A nanobody against a Saprospiraceae DUF2442 domain-containing protein

The starting design is a 123-residue nanobody that lays its CDR3 loop along a strand of its target, a DUF2442 domain-containing protein from Saprospiraceae. All structures and binding outcomes here are computed predictions, not experimental measurements.

Target sequence, possibly one domain of the protein: MELIWLIKVEYVEDYKLKLFFNDNTIGIVDLRASFHGPIFEPLKEIEYFRKFKLNSWTVEWPNGADFSPEFLHSLAVQNKVELVNK

Starting design: QVQLQESGGGLVQAGGSLRLSCTTSGLTSSIQNLSWFRQAPGEEREFVGAIKLSDGSTDYADSVKGRFTISRDNAKNTFYLQMNSLKTEDTAVYYCAATVQDEYDPLIFEMYWGQGTQVTVSS

Here is the predicted structure of the unmutated complex.
């Protein structure tokens, strides 16, 4: 099982983040459609969404909401910006 | 920019203790989270534990809970990994890593890594 984690996160616009992974994958993900369940309701407000931080391996919000690195990676590969060699 | 340097690795007998240090320098006020990882030969890098600087809360991998403790010395910009009851399977290169908020754009976060320090636990 490959271990995947985020090494860098940049805000782009709206509900979009540019994600950089340890396997050199880089992609822009739109998280708007992924806010399922009560813990994600605050993220629908853009100013709350913009309070994200990077922890040891993924993006998280002040209320404890997060996404698994594997899920984010799957979204990022669908919308790759450019593959960057090590 | 943030620079990290691990120290304190070495050879220790099983059942013993060792304290690793991670000294941080540069824009250390931008550090959000300090983590320890380890990598044994031929294996993937493994999470060991982390401390969140905002509230001091810690999280540990199940394999080290109760044996390892992360602490911080604010006066010295130094973080520690206290390793007790060491086992031969704890043998690895240990890395500290910091998650840093960019100095100029508060919506950019990046991870920085140290060079690693070898810990060898003999039976």
């Amino acid at each position: 099982m490959e271990l995947i984690w985020l090494i860098k996160v940049e805000y782009v616009e709206d509900y979009k983040l540019k994600l950089f992974f340890n396997d050199n994958t880089i992609g822009i993900v739109d998280l708007r459609a992924s806010f399922h369940g009560p813990i994600f309701e605050p993220l629908k407000e853009i100013e709350y969404f913009r309070k994200f931080k990077l922890n040891s391996w993924t993006v998280e919000w002040p209320n404890g909401a997060d996404f698994s690195p594997e899920f984010l990676h799957s979204l990022a590969v669908q919308n790759k910006v450019e593959l960057v060699n090590k | 920019q943030v620079q990290l340097q691990e120290s304190g690795g070495g050879l220790v007998q099983a059942g013993g203790s060792l304290r690793l240090s991670c000294t941080t320098s540069g824009l250390t006020s931008s550090i959000q989270n300090l983590s320890w990882f380890r990598q044994a030969p031929g294996e993937e890098r493994e999470f060991v534990g982390a401390i969140k600087l905002s509230d001091g809360s810690t999280d540990y991998a199940d394999s080290v809970k109760g044996r390892f403790t992360i602490s911080r010395d604010n006066a010295k910009n130094t973080f520690y990994l206290q390793m007790n009851s060491l086992k031969t399977e704890d043998t690895a290169v240990y890395y500290c890593a910091a998650t840093v908020q960019d100095e100029y754009d508060p919506l950019i976060f990046e991870m920085y890594w140290g060079q690693g320090t070898q810990v060898t636990v003999s039976s």

Numbering is sequential along each chain and follows no antibody scheme. Residues belong to the binder unless marked as the target's.

In CDR3, Leu107, Phe109 and Met111 form backbone hydrogen bonds with target Tyr11, Val9 and Ile7, respectively. Leu107 rests against target Tyr11, Arg50 and Phe52, and Phe109 against target Phe52, Lys53 and Leu54. CDR1 (Gln32, Asn33, Ser35), CDR2 (Lys52) and the framework reach the target stretch from Lys53 to Glu60.

Q: Do Ile108 to Lys and Glu110 to Phe raise, lower or preserve predicted binding?

A: They lower it sharply. Ile108 originally lies against target Glu10 and Glu110 against target Lys8, but the variant cannot be placed reliably. Removing a negative charge beside that lysine may contribute, though the substitutions cannot be separated.

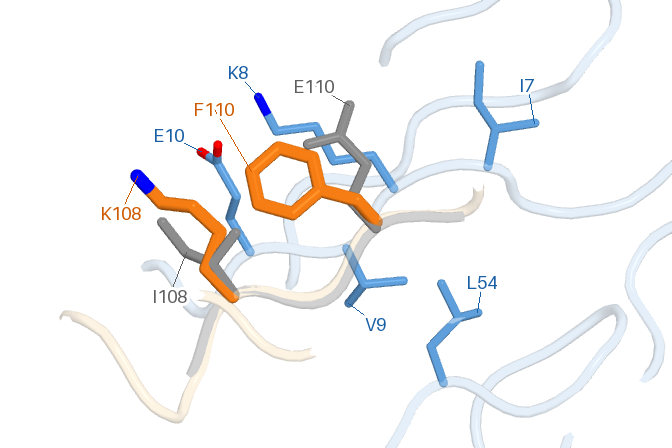
Ile108 to Lys and Glu110 to Phe near target Lys8 and Glu10, with old side chains gray, new ones orange and target residues blue. Only one of the repeated predictions is pictured each time, with dashes for its possible hydrogen bonds; the text goes by what most predictions agree on, which may be fewer bonds.

Q: Is a design with Asn33 to Arg, Leu107 to Ile and Glu110 to Val expected to keep, gain or lose binding?

A: It is likely to lose a great deal. Before the change, Asn33 hydrogen-bonds to target Ser56; afterward, no dependable binding arrangement emerges. Arginine may fit poorly there, but both CDR3 substitutions also alter interface residues.

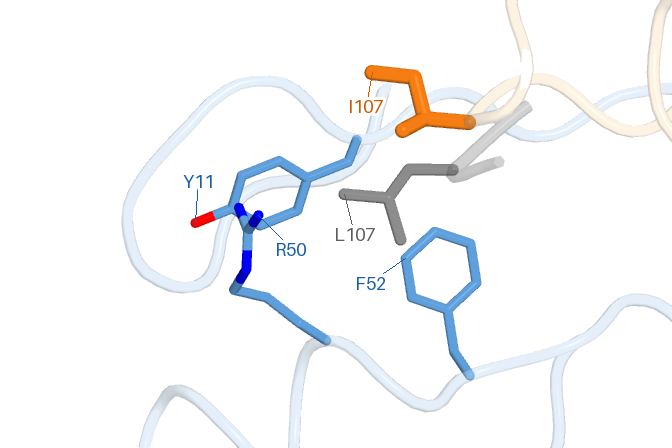
Leu107 to Ile, overlaid on the earlier design's pose, with target Tyr11, Arg50 and Phe52.

Q: How do Gln32 to Phe, Leu107 to Tyr and Glu110 to Asp change predicted affinity?

A: They lower it greatly, leaving the binder's position uncertain. Phenylalanine cannot reproduce the hydrogen bond from Gln32 to target Lys53, tyrosine adds bulk, and aspartate keeps the charge with less reach. Any of these could matter.

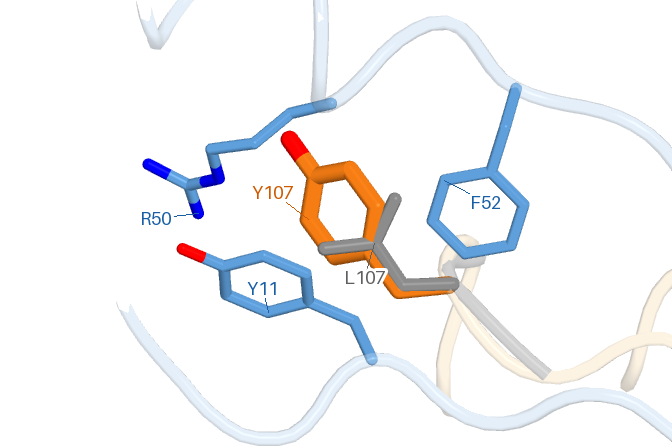
Leu107 to Tyr with target Tyr11, Arg50 and Phe52.

Q: Compared with the best design so far, do Lys52 to Leu and Glu110 to Arg improve modelled binding?

A: No, it declines steeply, and no convincing complex is predicted. Leucine cannot make Lys52's salt bridge to target Glu60, and Arg110 would bring positive charge near target Lys8, so poorer charge pairing is a plausible cause.

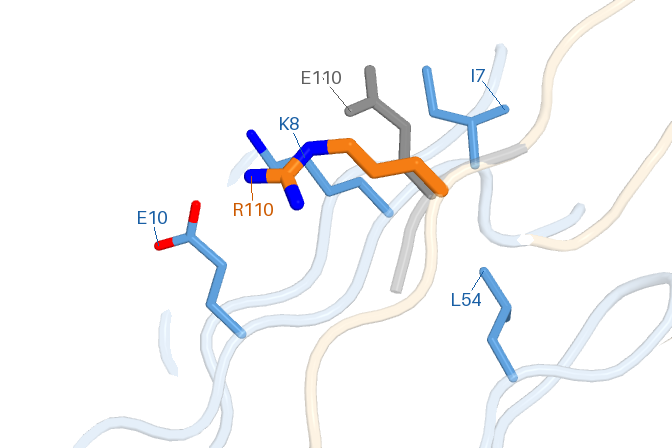
Glu110 to Arg, overlaid on the earlier design's pose, near target Lys8 and Glu10.

Q: Is predicted binding preserved with Asn33 to Lys and Leu107 to Asp?

A: No, it is much reduced, and the new contacts are unresolved. Aspartate puts a charge where leucine meets target Tyr11 and Phe52, which may be costly. Lysine also replaces a small, neutral partner of target Ser56.

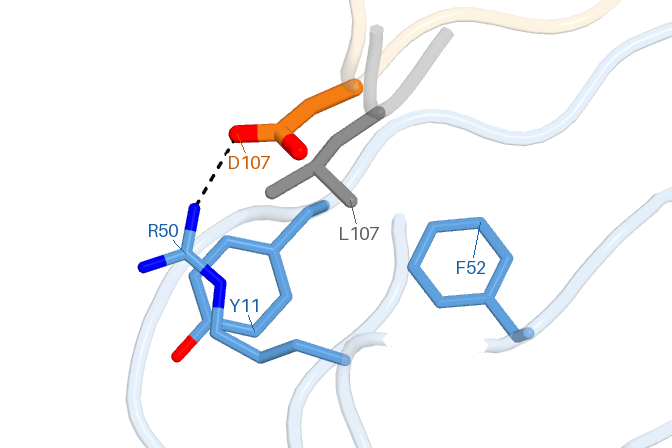
Leu107 to Asp with target Tyr11, Arg50 and Phe52.

Q: Up, down or flat: computed binding after Gln32 to Leu, Ile108 to Thr and Met111 to Lys?

A: Far down, with no trustworthy placement. Met111 sits against target Ile7 and Ser56, where a charged lysine may fit poorly, and Leu32 lacks a polar group for target Lys53. The starting design remains the best design so far.

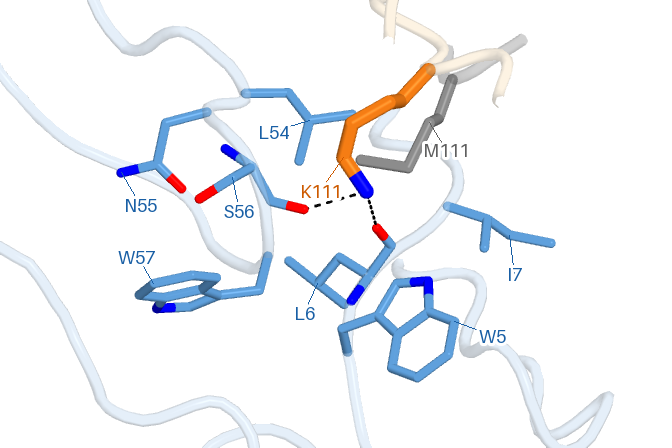
Met111 to Lys near target Trp5, Ile7 and Ser56.

Q: Do Ser30 to Leu, Glu103 to Tyr and Ile108 to Thr raise, lower or preserve predicted binding?

A: They raise it, and all three are carried forward. Positions 30 in CDR1 and 103 in CDR3 make no lasting target contact before or after, and Thr108 touches target Glu10 as isoleucine does. Framework Glu44 gains contact with target Glu2, but the contacts do not clearly explain the gain.

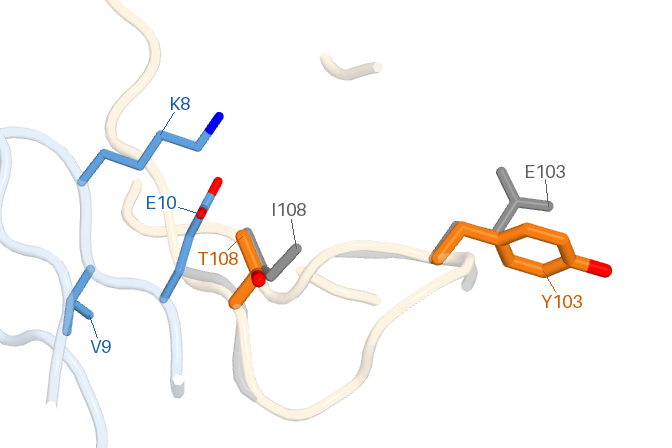
Ile108 to Thr and Glu103 to Tyr, shown with target Lys8, Val9 and Glu10.

Q: Is a design with Thr99 to Arg, Leu107 to Phe and Glu110 to Tyr expected to keep, gain or lose binding?

A: It is likely to lose heavily, and its position on the target is unclear. Thr99 in CDR3 lies against target Leu54 and hydrogen-bonds to the backbone of target Asn55. All three replacements are larger, so crowding is one possible cause.

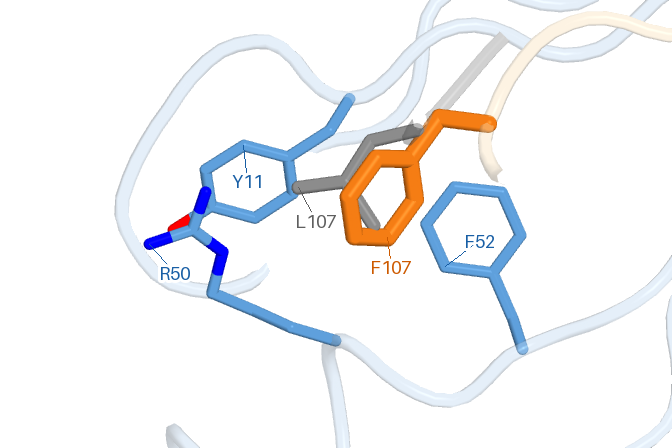
Leu107 to Phe with target Tyr11, Arg50 and Phe52.

Q: How do Ser35 to Ala and Thr108 to Leu change predicted affinity?

A: They lower it greatly. Alanine lacks the hydroxyl that bonds to target Ser56 and only grazes that residue. Leu108 contacts target Lys8 as well as Glu10, while Phe109 loses its packing against target Val9 and Asp105 nears the like-charged target Glu10. The lost contacts and the repulsion may both count.

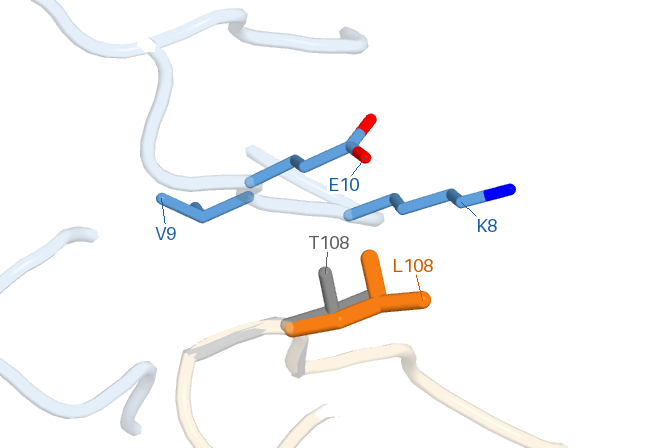
Thr108 to Leu with target Lys8, Val9 and Glu10.

Q: Compared with the best design so far, do Asn33 to His and Leu107 to Phe improve modelled binding?

A: No, it declines sharply. His33 rests on target Asn55, giving up asparagine's hydrogen bond to target Ser56. Phe107 keeps leucine's backbone bond and its packing against target Tyr11 and Arg50 but loses target Phe52, suggesting a poorer fit for the flat ring. Glu44 also leaves target Glu2.

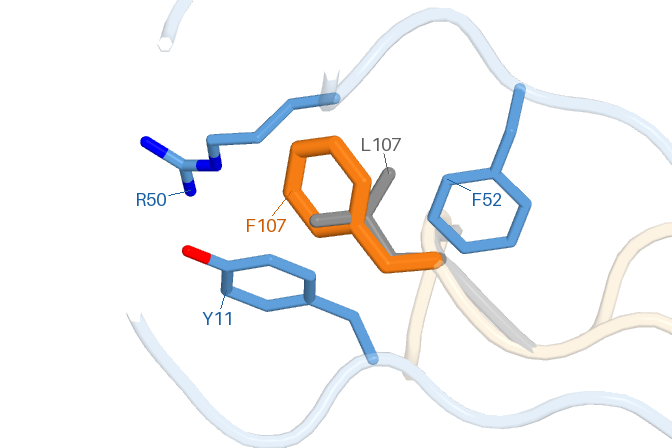
Leu107 to Phe beside target Tyr11, Arg50 and Phe52.

Q: Is predicted binding preserved with Asn33 to Ser and Ala50 to Leu?

A: No, it is greatly reduced. The shorter Ser33 merely brushes target Ser56, without asparagine's hydrogen bond. Position 50 in CDR2 skims the same residue before and after, while framework Phe47 loses contact with target Trp57. Either loss could contribute.

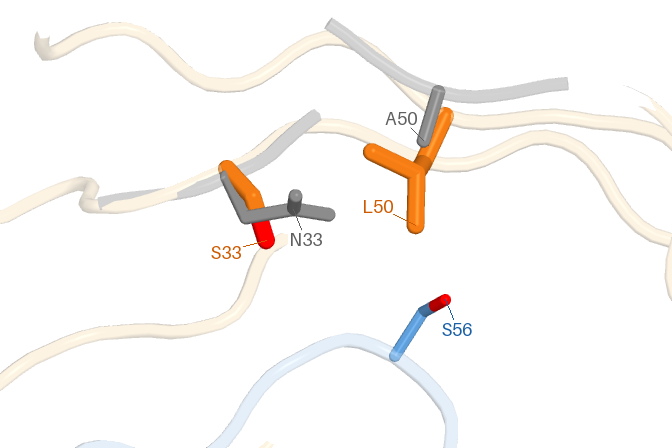
Asn33 to Ser and Ala50 to Leu with target Ser56.

Q: Up, down or flat: computed binding after Ser35 to Thr and Thr99 to Val?

A: Up, and both substitutions are carried forward. Thr35, larger by a methyl group, keeps the hydrogen bond to target Ser56 and adds packing against it. Val99 stays on target Leu54 but lacks the hydroxyl that bonds to the backbone of target Asn55.

Elsewhere, Asn33 shifts its hydrogen bond from target Ser56 to the backbone of target Leu54, framework Phe37 meets target Trp57, and Glu44 loses a bond to the backbone of target Leu3. Closer packing may outweigh the lost bonds, though neither substitution can be credited alone.

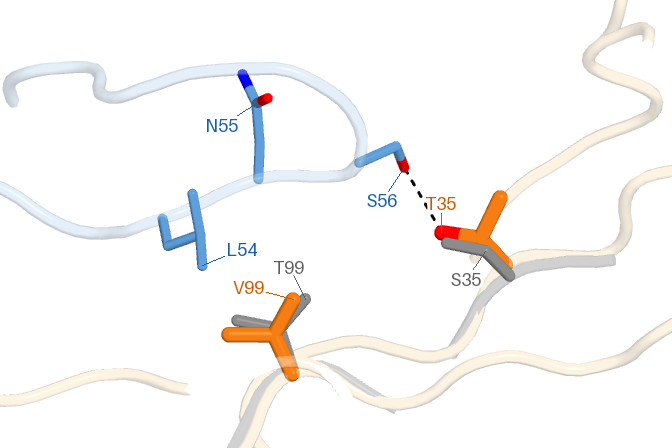
Thr99 to Val and Ser35 to Thr with target Leu54, Asn55 and Ser56.

Q: Do Leu107 to Trp, Phe109 to Tyr and Glu110 to Tyr raise, lower or preserve predicted binding?

A: They lower it steeply. Trp107 keeps leucine's contacts, but Tyr109 loses packing against target Val9, and Tyr110 makes a hydrogen bond to target Lys8 where the best design so far has a salt bridge. Gln32 and Asn33 lose their hydrogen bonds and Phe47 leaves target Trp57, so the added bulk may disturb the wider interface.

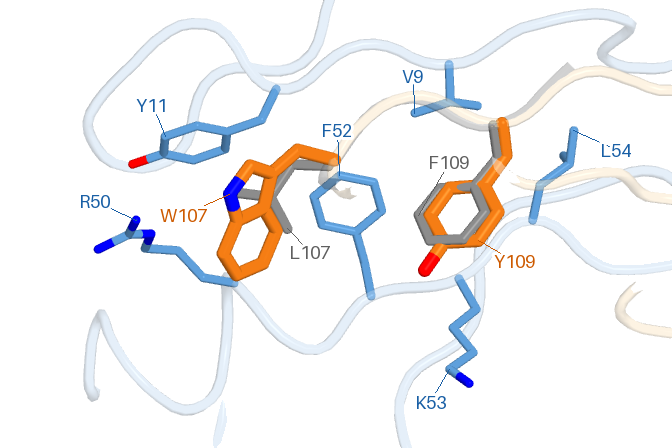
Phe109 to Tyr and Leu107 to Trp with target Val9, Tyr11, Arg50 and Phe52.

Q: Is a design with Val99 to Thr and Phe109 to Trp expected to keep, gain or lose binding?

A: It is likely to lose a great deal. Thr99 touches target Leu54 as valine does. Trp109 gains a hydrogen bond to the backbone of target Phe52 but stops packing against target Val9. Asn33 loses its bond to target Leu54, and contacts around target Trp5 and Trp57 rearrange. The larger ring may shift the binder, but these mixed changes give no clear cause.

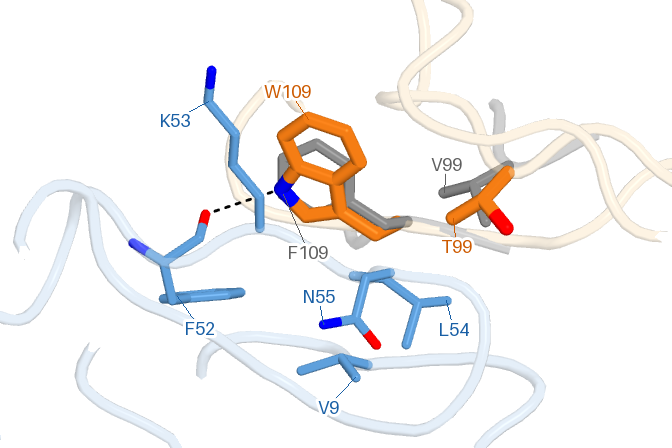
Phe109 to Trp and Val99 to Thr with target Val9, Phe52, Leu54 and Asn55.

Q: How do Val99 to Thr and Leu107 to Gly change predicted affinity?

A: They lower it. Thr99 keeps contact with target Leu54, while Asn33's hydrogen bond returns to target Ser56. Gly107 retains the backbone bond but has no side chain to set against target Tyr11, Arg50 and Phe52, which plausibly contributes to the loss.

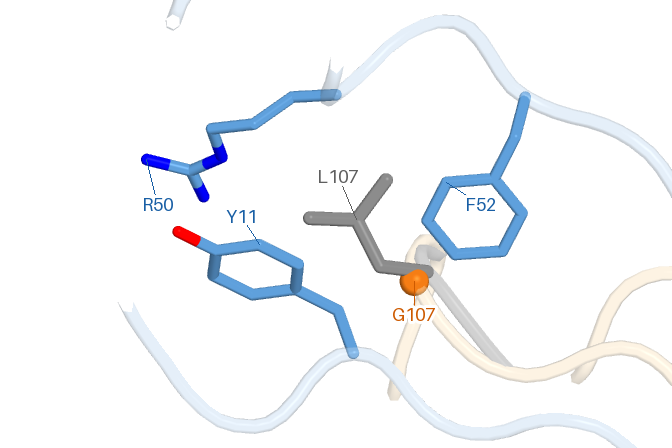
Leu107 to Gly with target Tyr11, Arg50 and Phe52.

Q: Compared with the best design so far, do Thr35 to Ser, Leu107 to Gly and Thr108 to Ile improve modelled binding?

A: No, it declines greatly. Ser35 and Gly107 keep their hydrogen bonds but lose their packing, while Ile108 still lies against target Glu10. Glu44 regains its bond to target Leu3, and Asn33 loses its bond to target Leu54. Thinner packing at two sites may explain the drop.

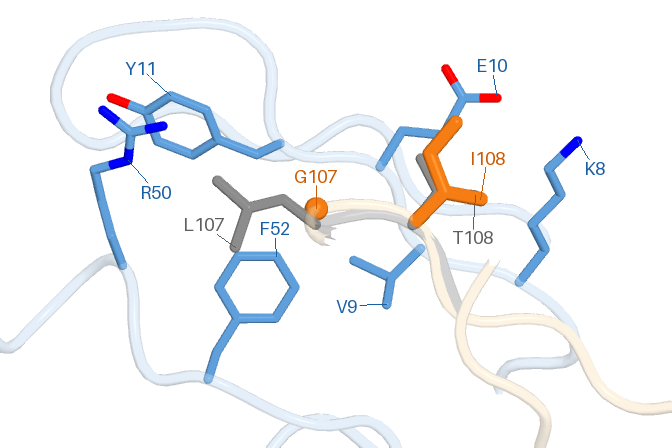
Leu107 to Gly and Thr108 to Ile with target Glu10, Tyr11, Arg50 and Phe52.

Q: Is predicted binding preserved with Thr35 to Ser, Leu107 to Gly and Thr108 to Val?

A: No, it is much reduced. Val108 keeps contact with target Glu10, but the packing at positions 35 and 107 and Asn33's bond again disappear. A large loss with either valine or isoleucine at 108 suggests the shared substitutions matter, although losing Thr108 may also count.

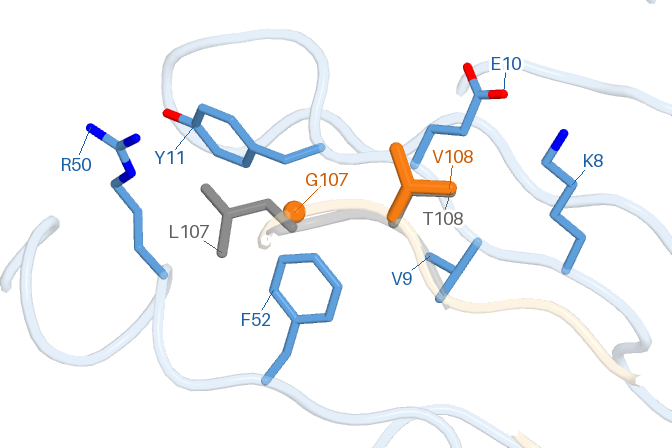
Leu107 to Gly and Thr108 to Val with target Glu10, Tyr11, Arg50 and Phe52.

The best design overall carries Ser30 to Leu, Ser35 to Thr, Thr99 to Val, Glu103 to Tyr and Ile108 to Thr. It is predicted to bind far better than the starting design, with a confidently modelled interface.

Final design: QVQLQESGGGLVQAGGSLRLSCTTSGLTSLIQNLTWFRQAPGEEREFVGAIKLSDGSTDYADSVKGRFTISRDNAKNTFYLQMNSLKTEDTAVYYCAAVVQDYYDPLTFEMYWGQGTQVTVSS

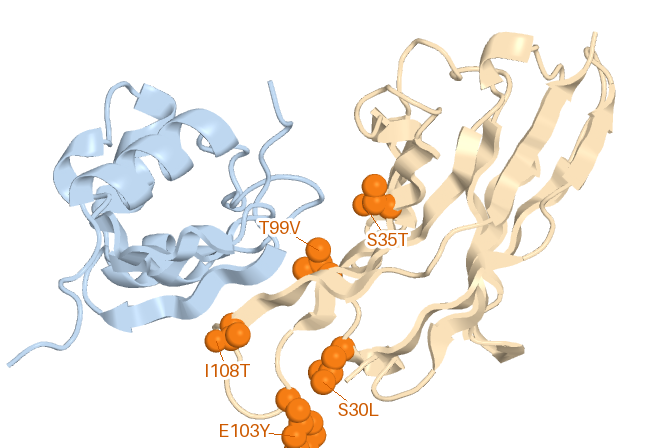
The whole final complex, with the target pale blue, the binder pale orange and side chains that differ from the start as orange spheres.

The predictions favor a CDR3 whose backbone pairs with the target strand at positions 107, 109 and 111, with nonpolar leucine, phenylalanine and methionine supplying the packing. Along the target loop, they favor threonine at 35, which both bonds to and packs against target Ser56, together with a small nonpolar valine at 99. They also favor keeping Gln32 and Asn33 for hydrogen bonds, Lys52 and Glu110 opposite target Glu60 and Lys8, and framework aromatics against target Trp57. Leu30, Tyr103 and Thr108 are supported only as a group.

The predictions disfavor designs with larger rings at 109, with glycine, aromatics or aspartate at 107, or with lysine at 111, and designs that replace those polar and charged partners. Every design changes several residues at once, so each single-position preference remains an inference.